# Substitutions in a minibinder against an Arm DNA-binding domain-containing protein

The target is an Arm DNA-binding domain-containing protein from Pseudomonadota.

Target sequence: MLTDLQVRKLGPAEKPYKASDSAGLYLQVTPSGSKLWRMKYRFGGKEKLLSFGAYPEVSLSDARRVRDDTTQAETHPNRETRYIYGRRARG

Starting binder, the first template: EPPEVSLYPVYRALRRHKSPRRGEAIRRLARASERARRRAYRLLRRSPPDSPEAFEEALRILQ

Here is the predicted structure of the unmutated complex.
Amino acid sequence: MLTDLQVRKLGPAEKPYKASDSAGLYLQVTPSGSKLWRMKYRFGGKEKLLSFGAYPEVSLSDARRVRDDTTQAETHPNRETRYIYGRRARG
Amino acid sequence: EPPEVSLYPVYRALRRHKSPRRGEAIRRLARASERARRRAYRLLRRSPPDSPEAFEEALRILQ
């Protein structure tokens, strides 16, 4: 699980690497120093990769919010989805 | 490694709407093509921030 401090301190390496948060969200750090928010998940039997944008323009909390919003109804269309990944009902 | 697609600007535009269909719009955004995402963003950007008409058109574009 990532913290804001960890995300800020991640630096480029010779090859790209991933720093995982939770529930499918991760930060990919490229050799050029870009930090890209991504999530891999399945939807309708298909594997999808969402690229949210780059840190710091997208903060850790923003990235978690996008993850929560994009996965909430797909997993469980009834009220039970509010418990997936510790989320509240979306409204 | 799958291709990168940027969804955050469209997500922010959709999220500010108080529509009960906001969740559906965000789900459609997540699976939309890059072309559809750009069209929806262009529409939402030129519309009032909470226009119901723009929101519904964005739903049609995204799915």
């Amino acid at each position: 699980m990532l913290t804001d401090l960890q995300v800020r301190k991640l630096g480029p390496a010779e090859k790209p690497y991933k720093a995982s948060d939770s529930a499918g969200l991760y930060l990919q750090v490229t050799p050029s120093g870009s930090k890209l928010w991504r999530m891999k998940y399945r939807f309708g039997g298909k594997e999808k990769l969402l690229s949210f944008g780059a840190y710091p323009e997208v903060s850790l909390s923003d990235a978690r919010r996008v993850r929560d919003d994009t996965t909430q109804a797909e997993t469980h269309p009834n009220r039970e989805t509010r418990y997936i990944y510790g989320r509240r009902a979306r409204g | 490694e799958p291709p990168e697609v940027s969804l955050y600007p469209v997500y922010r535009a959709l999220r500010r709407h108080k529509s009960p269909r906001r969740g559906e719009a965000i789900r459609r955004l997540a699976r939309a093509s890059e072309r559809a995402r750009r069209r929806a963003y262009r529409l939402l950007r030129r519309s009032p921030p909470d226009s119901p008409e723009a929101f519904e058109e964005a739903l049609r574009i995204l799915q």

All structures and binding changes described here are computational predictions, not experimental observations.

## 1. Y8V

Should the binder substitution Y8V be avoided?

Prediction: Yes, modelled binding drops. In the template, Y8 on helix 1 rests against target V58, D62 and V66 and hydrogen-bonds to D62. Valine may be too short to reach this patch, though the variant cannot be placed reliably on the target.

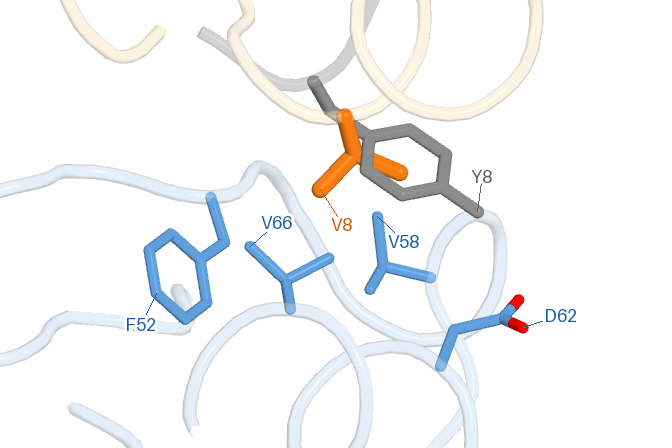
Y8V near target F52, V58, D62 and V66, with the old side chain gray, the new one orange and target residues blue. Dashes in these pictures mark polar contacts in a single prediction; the text counts only contacts that most of the models share.

## 2. L7Q

How would you describe the impact of L7Q on binding?

Prediction: Negative, most likely. Binder L7, in the loop before helix 1, lies against target L50 and F52. The variant's binding mode is uncertain, but a polar amide is probably a poor partner for these hydrophobic residues.

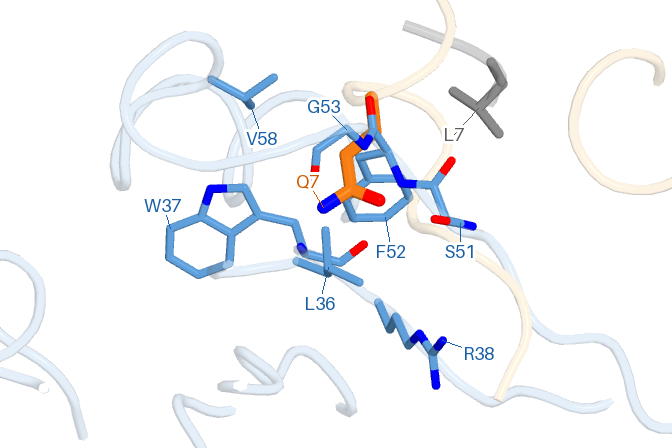
L7Q overlaid on the template's pose, near target S51, F52 and V58.

## 3. R37E

Does R37E impair binding to the target?

Prediction: Yes, weaker binding is expected, with no dependable pose. Binder R37, on helix 3, only grazes target L50, so its contacts do not explain the loss. Reversing the charge might act at longer range or within the binder.

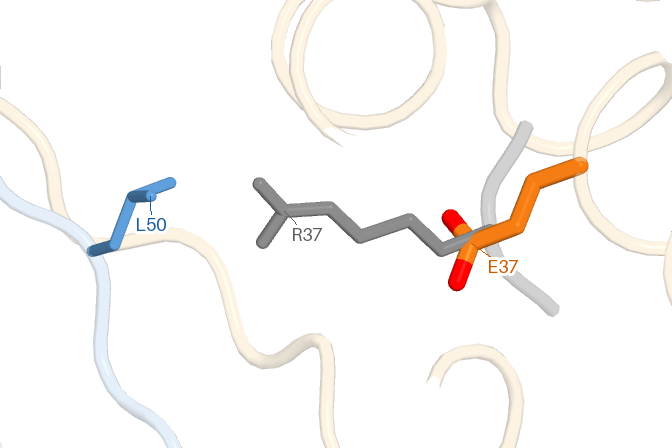
R37E with target L50.

## 4. R27Y

Should R27Y be avoided?

Prediction: Yes, computed binding falls. Binder R27 on helix 2 touches target A73. A rigid, neutral ring may fit here less readily than flexible, charged arginine, but the variant's placement is too uncertain to tell.

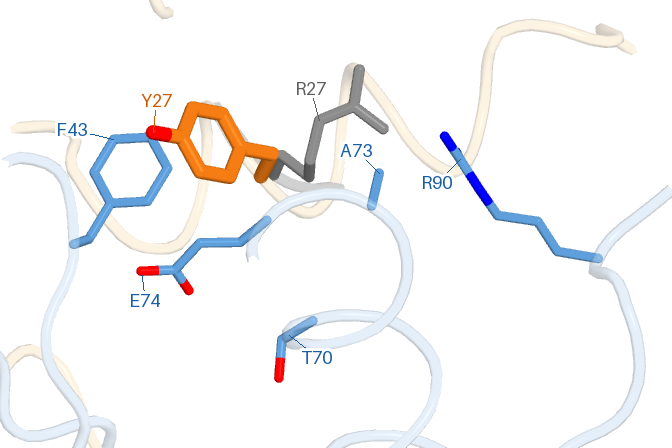
R27Y overlaid on the template's pose, near target F43, T70, A73 and E74.

## 5. P2E/E4P/Y8L

What impact does P2E/E4P/Y8L have on binding?

Prediction: A negative one, most likely. In the template, P2 has no lasting target contact, E4 brushes target S51, and Y8 covers target V58, D62 and V66. Proline could disturb the binder's short strand at position 4, but the variant has no reliable pose and no single substitution can be blamed.

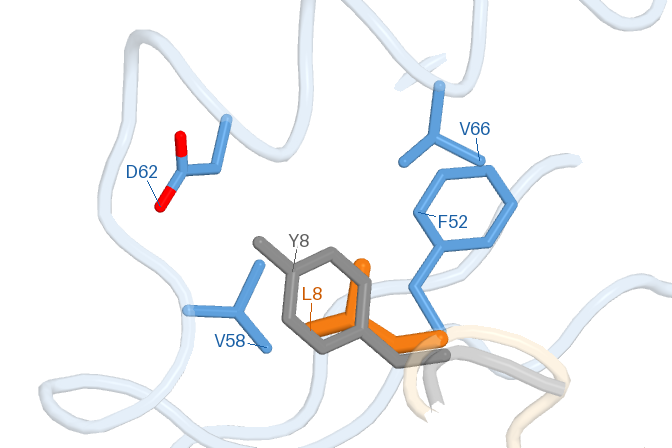
Y8L overlaid on the template's pose, near target F52, V58, D62 and V66.

## 6. R22F

Does R22F impair binding?

Prediction: No, modelled binding is about the same. Binder R22 on helix 2 has no steady partner on the target, whereas F22 leans on target D69. The binder shifts, and its R15 loses a salt bridge to D69, so gain and loss may cancel. The template is unchanged.

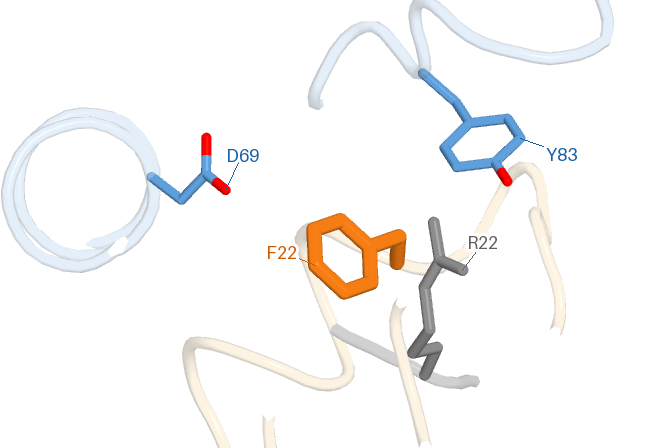
R22F with target D69 and Y83.

## 7. P2L/Y11A/R27M

Is P2L/Y11A/R27M a combination to avoid?

Prediction: Yes, binding is expected to drop, and no clear pose emerges. Alanine removes the binder's Y11 ring, which lies against target V66 and D69, and its hydrogen bond to D69. That is a plausible cost, but it cannot be separated from replacing binder R27, which touches target A73, or the unengaged P2.

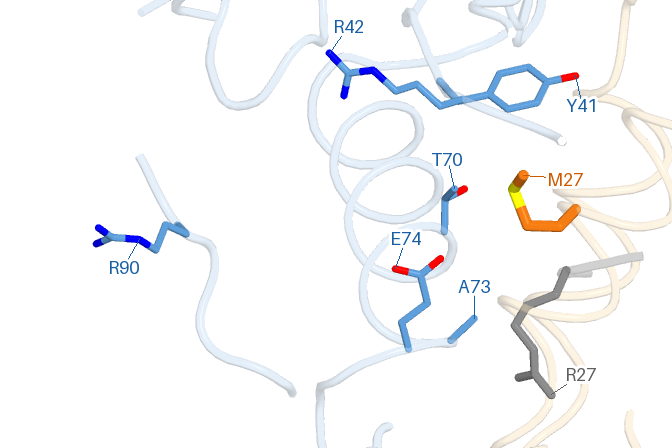
R27M with target Y41, T70, A73 and E74.

## 8. A30V

How would you describe the impact of A30V?

Prediction: Negligible, most likely. Binder A30 on helix 2 meets target L50 and T70. In a shifted pose, the larger valine keeps L50 and trades T70 for Y41, apparently an even exchange. The starting binder remains the template.

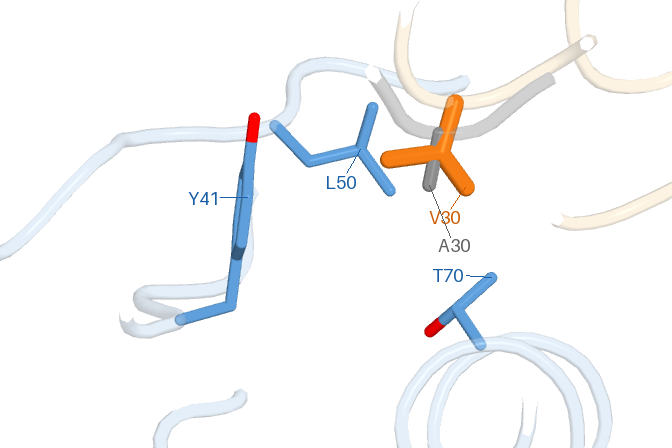
A30V with target Y41, L50 and T70.

## 9. L7I

Does L7I impair binding to the target?

Prediction: No, it improves computed binding. Like leucine, binder I7 sits against target L50 and F52, and it adds a backbone-to-backbone hydrogen bond with target S51. Binder S6 gains a hydrogen bond to the backbone of target G53, while binder Y8 lets go of target D62.

Unlike glutamine, isoleucine keeps the position hydrophobic, and its branching near the backbone may favor an extended shape that pairs with the target's strand. This variant becomes the template.

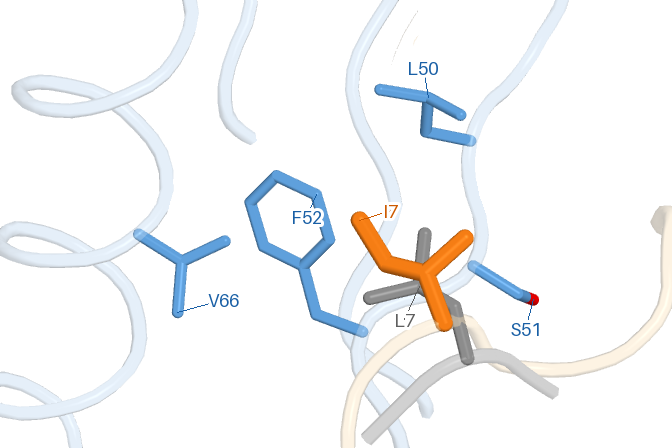
L7I with target L50, S51, F52 and V66.

## 10. R22F/G23L/A30V

Should R22F/G23L/A30V be avoided?

Prediction: No, it boosts modelled binding. Binder positions 22 and 23 previously lack steady target contacts. Now F22 meets target D69, and L23 lies against target Q72 and A73, its backbone hydrogen-bonding to T81. Binder position 30 leaves target T70 for Y41 and L50, with a backbone hydrogen bond to Y41.

Elsewhere, binder I26 moves from target D69 to A73, binder R31 gains a salt bridge with target E74, and binder R15 loses its bridge to D69. Broader nonpolar contact along helix 2 may explain the gain. R22F and A30V are each neutral on the starting template, but G23L is untested alone, so the credit stays with the group. All three enter the template.

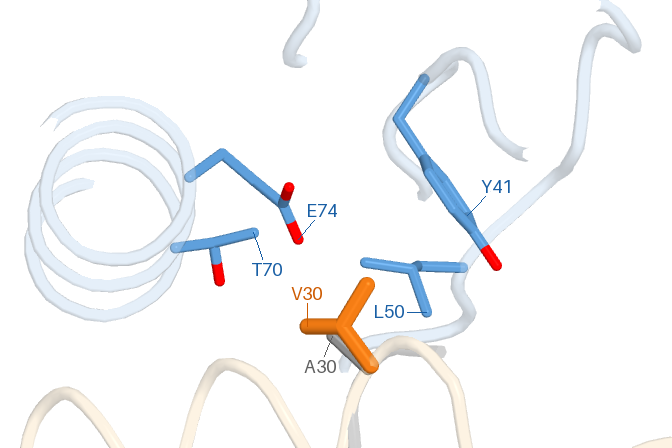
A30V with target Y41, L50, T70 and E74.

## 11. E4P/I7E/K18F

How would you describe the impact of E4P/I7E/K18F?

Prediction: Strongly negative, most likely, with no trustworthy pose. In this template, E4 forms a salt bridge with target R38 and touches S51, I7 lies on target L50 and F52, and K18 has no steady partner. Proline removes a charge and a backbone hydrogen-bond donor, while glutamate brings charge to a hydrophobic patch. Either could hurt, but the three effects are not separated.

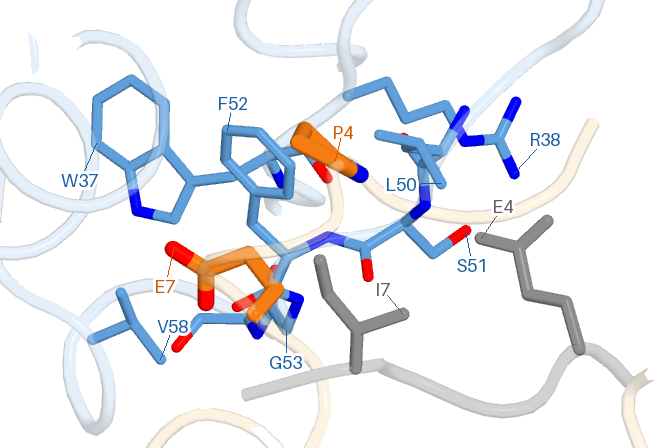
I7E and E4P overlaid on the template's pose, near target R38, L50, S51 and F52.

## 12. I26S

Does I26S impair binding?

Prediction: Yes, computed binding is impaired. Binder I26 on helix 2 rests on target A73, whereas serine meets D69 and T70 in a shifted pose. Despite new contacts nearby, binder L23 loses target Q72 and A73, and binder R31 loses its salt bridge to target E74. Isoleucine's nonpolar bulk may help keep the helix seated.

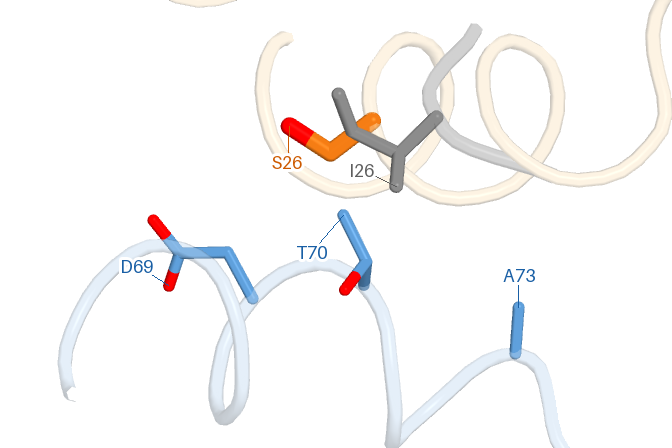
I26S with target D69, T70 and A73.

## 13. H17F

Should H17F be avoided?

Prediction: No, binding is expected to improve. Neither histidine nor phenylalanine at this position on binder helix 1 steadily touches the target, and binder V30 loses its backbone hydrogen bond to target Y41. These contacts do not explain the gain, though an indirect effect on the adjoining binder loop is possible. H17F joins the template.

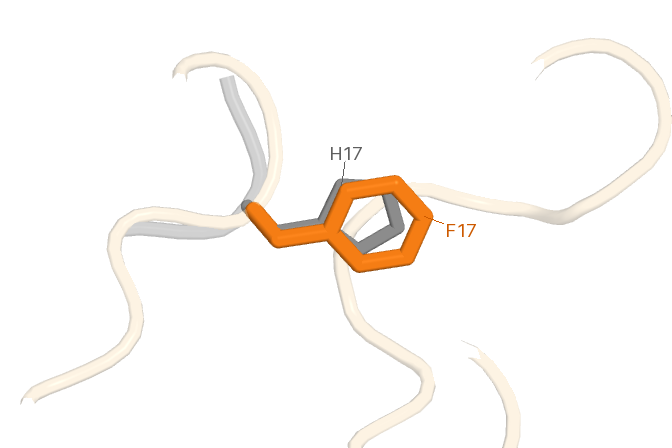
H17F, with no target residue close enough to draw.

## 14. Y8L

What impact does Y8L alone have on binding?

Prediction: A negligible one, most likely. Binder Y8 now touches target F52, V58 and V66, and leucine keeps only V58. Gains elsewhere may compensate: binder S6 hydrogen-bonds to the backbone of target S51, binder R12 forms a salt bridge with target D62, and binder V30 regains its bond to target Y41. Tyrosine thus seems dispensable in this setting, although the template retains it.

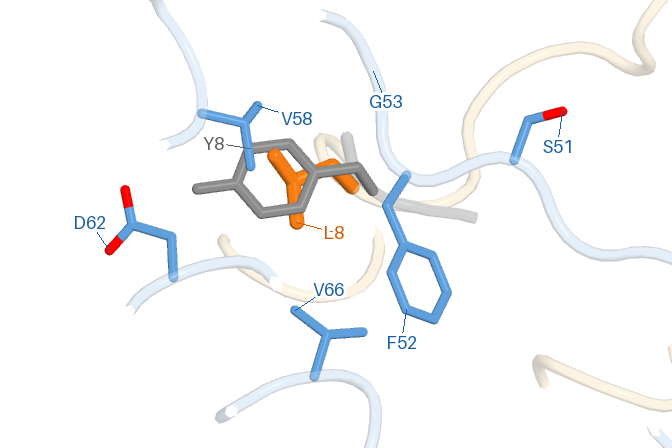
Y8L with target F52, V58, D62 and V66.

## 15. E4Y/F22W/I26T

Does E4Y/F22W/I26T impair binding?

Prediction: Yes, modelled binding is severely impaired. Binder Y4 loses glutamate's salt bridge to target R38 and hydrogen bond to S51. Binder W22 keeps the contact with target D69 and adds a hydrogen bond, while T26 touches D69 as well as target A73. In the binder's loop, K18 stops resting on target Y83, and P20 loses its backbone bond to target T81. New polar contacts apparently fail to offset the losses, and no substitution can be singled out.

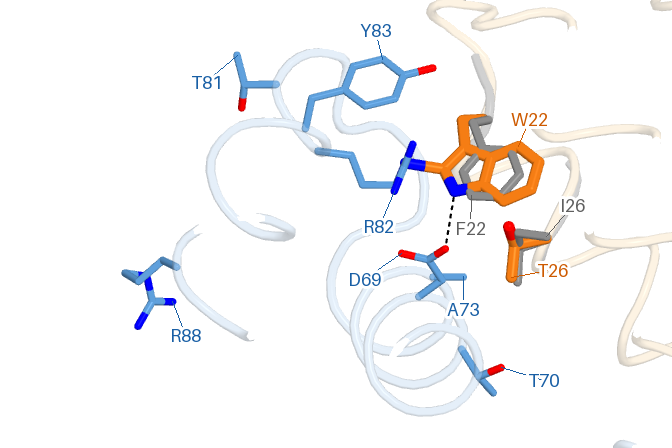
F22W and I26T with target D69, T70, A73, T81 and Y83.

## 16. S6N/K18V/R31M

Should S6N/K18V/R31M be avoided?

Prediction: Yes, computed binding drops sharply. In the current template, K18 lies along target Y83 and forms hydrogen bonds with Y83 and G86; valine touches target Y85 instead. Binder M31 keeps target F43 but cannot form arginine's salt bridge with E74. Binder position 6 only skims target S51 either way.

The pose changes, taking binder Y8 from target V66 toward G53 and E57, and binder Y11 away from target D69. Losing two long, basic side chains may be responsible, though neither is tested alone.

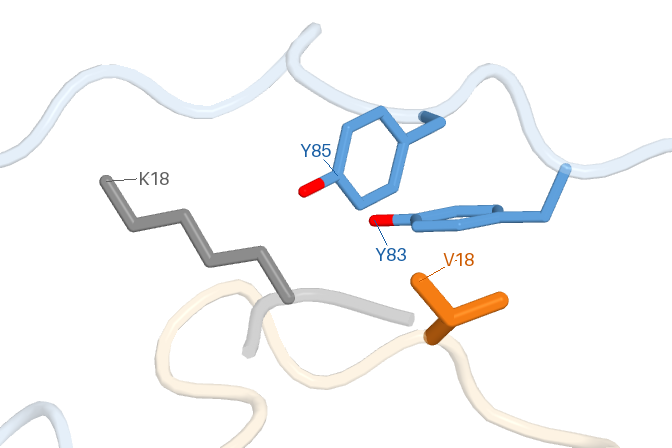
K18V with target Y83 and Y85, the old binder overlaid on the new pose.

## 17. P2Q/Y11W/R31I

How would you describe the impact of P2Q/Y11W/R31I?

Prediction: Negative, most likely. Binder P2 now lies against target E47, K48 and L49, contacts that glutamine gives up. Binder W11 preserves tyrosine's interactions with target V66 and D69 and adds R65. Binder I31 retains target F43 but loses the E74 salt bridge. The binder also shifts, loosening its K18 and P20 from target Y83 and T81. These losses plausibly outweigh the added contacts, but each substitution's share is unknown.

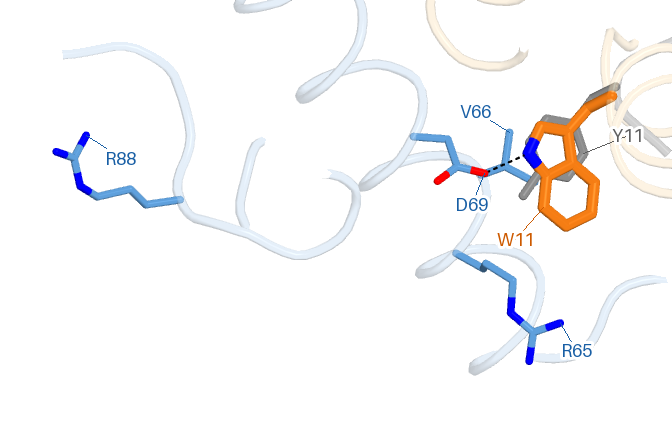
Y11W with target R65, V66, D69 and R88.

## What the predictions favor

The best design is variant 13, which carries L7I/H17F/R22F/G23L/A30V. It is predicted to bind far better than the starting binder, with a confidently modelled interface.

Final sequence: EPPEVSIYPVYRALRRFKSPRFLEAIRRLVRASERARRRAYRLLRRSPPDSPEAFEEALRILQ

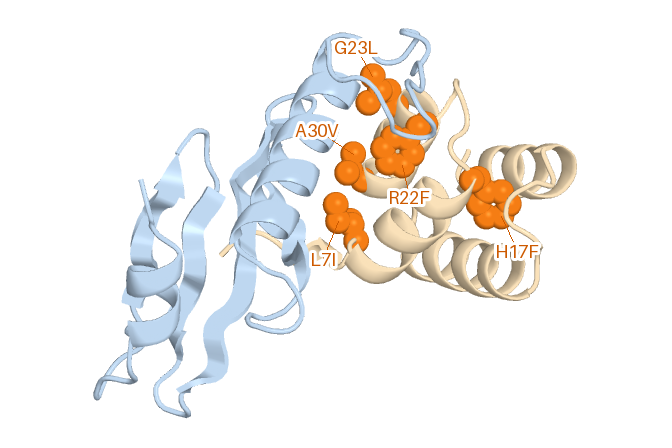
The final complex, with the target pale blue, the binder pale orange and side chains that differ from the start as orange spheres.

Along the target's K48–F52 strand, the predictions favor an extended binder segment, with backbone hydrogen bonds from P3, V5 and I7 and side-chain contact from P2. Binder position 7 prefers a hydrophobic residue, isoleucine over leucine, and glutamate at 4 complements target R38.

Against the target's helix, the favored binder has Y11 hydrogen-bonding to target D69, with nonpolar F22, L23 and I26 covering target D69, Q72 and A73. Binder V30 extends this surface to target Y41 and L50. Binder position 8 accepts tyrosine or leucine in the final setting, and F17 helps for reasons its contacts leave unclear.

The favored binder also keeps long, basic side chains: K18 beside target Y83, R27 against target P77, and R31 paired with target E74. The predictions argue against polar residues at binder position 7, serine at 26 and, at least on the starting template, Y8V, R27Y and R37E. Replacing binder P2, E4, Y11, K18 or R31 also looks risky, although that evidence comes only from combined substitutions.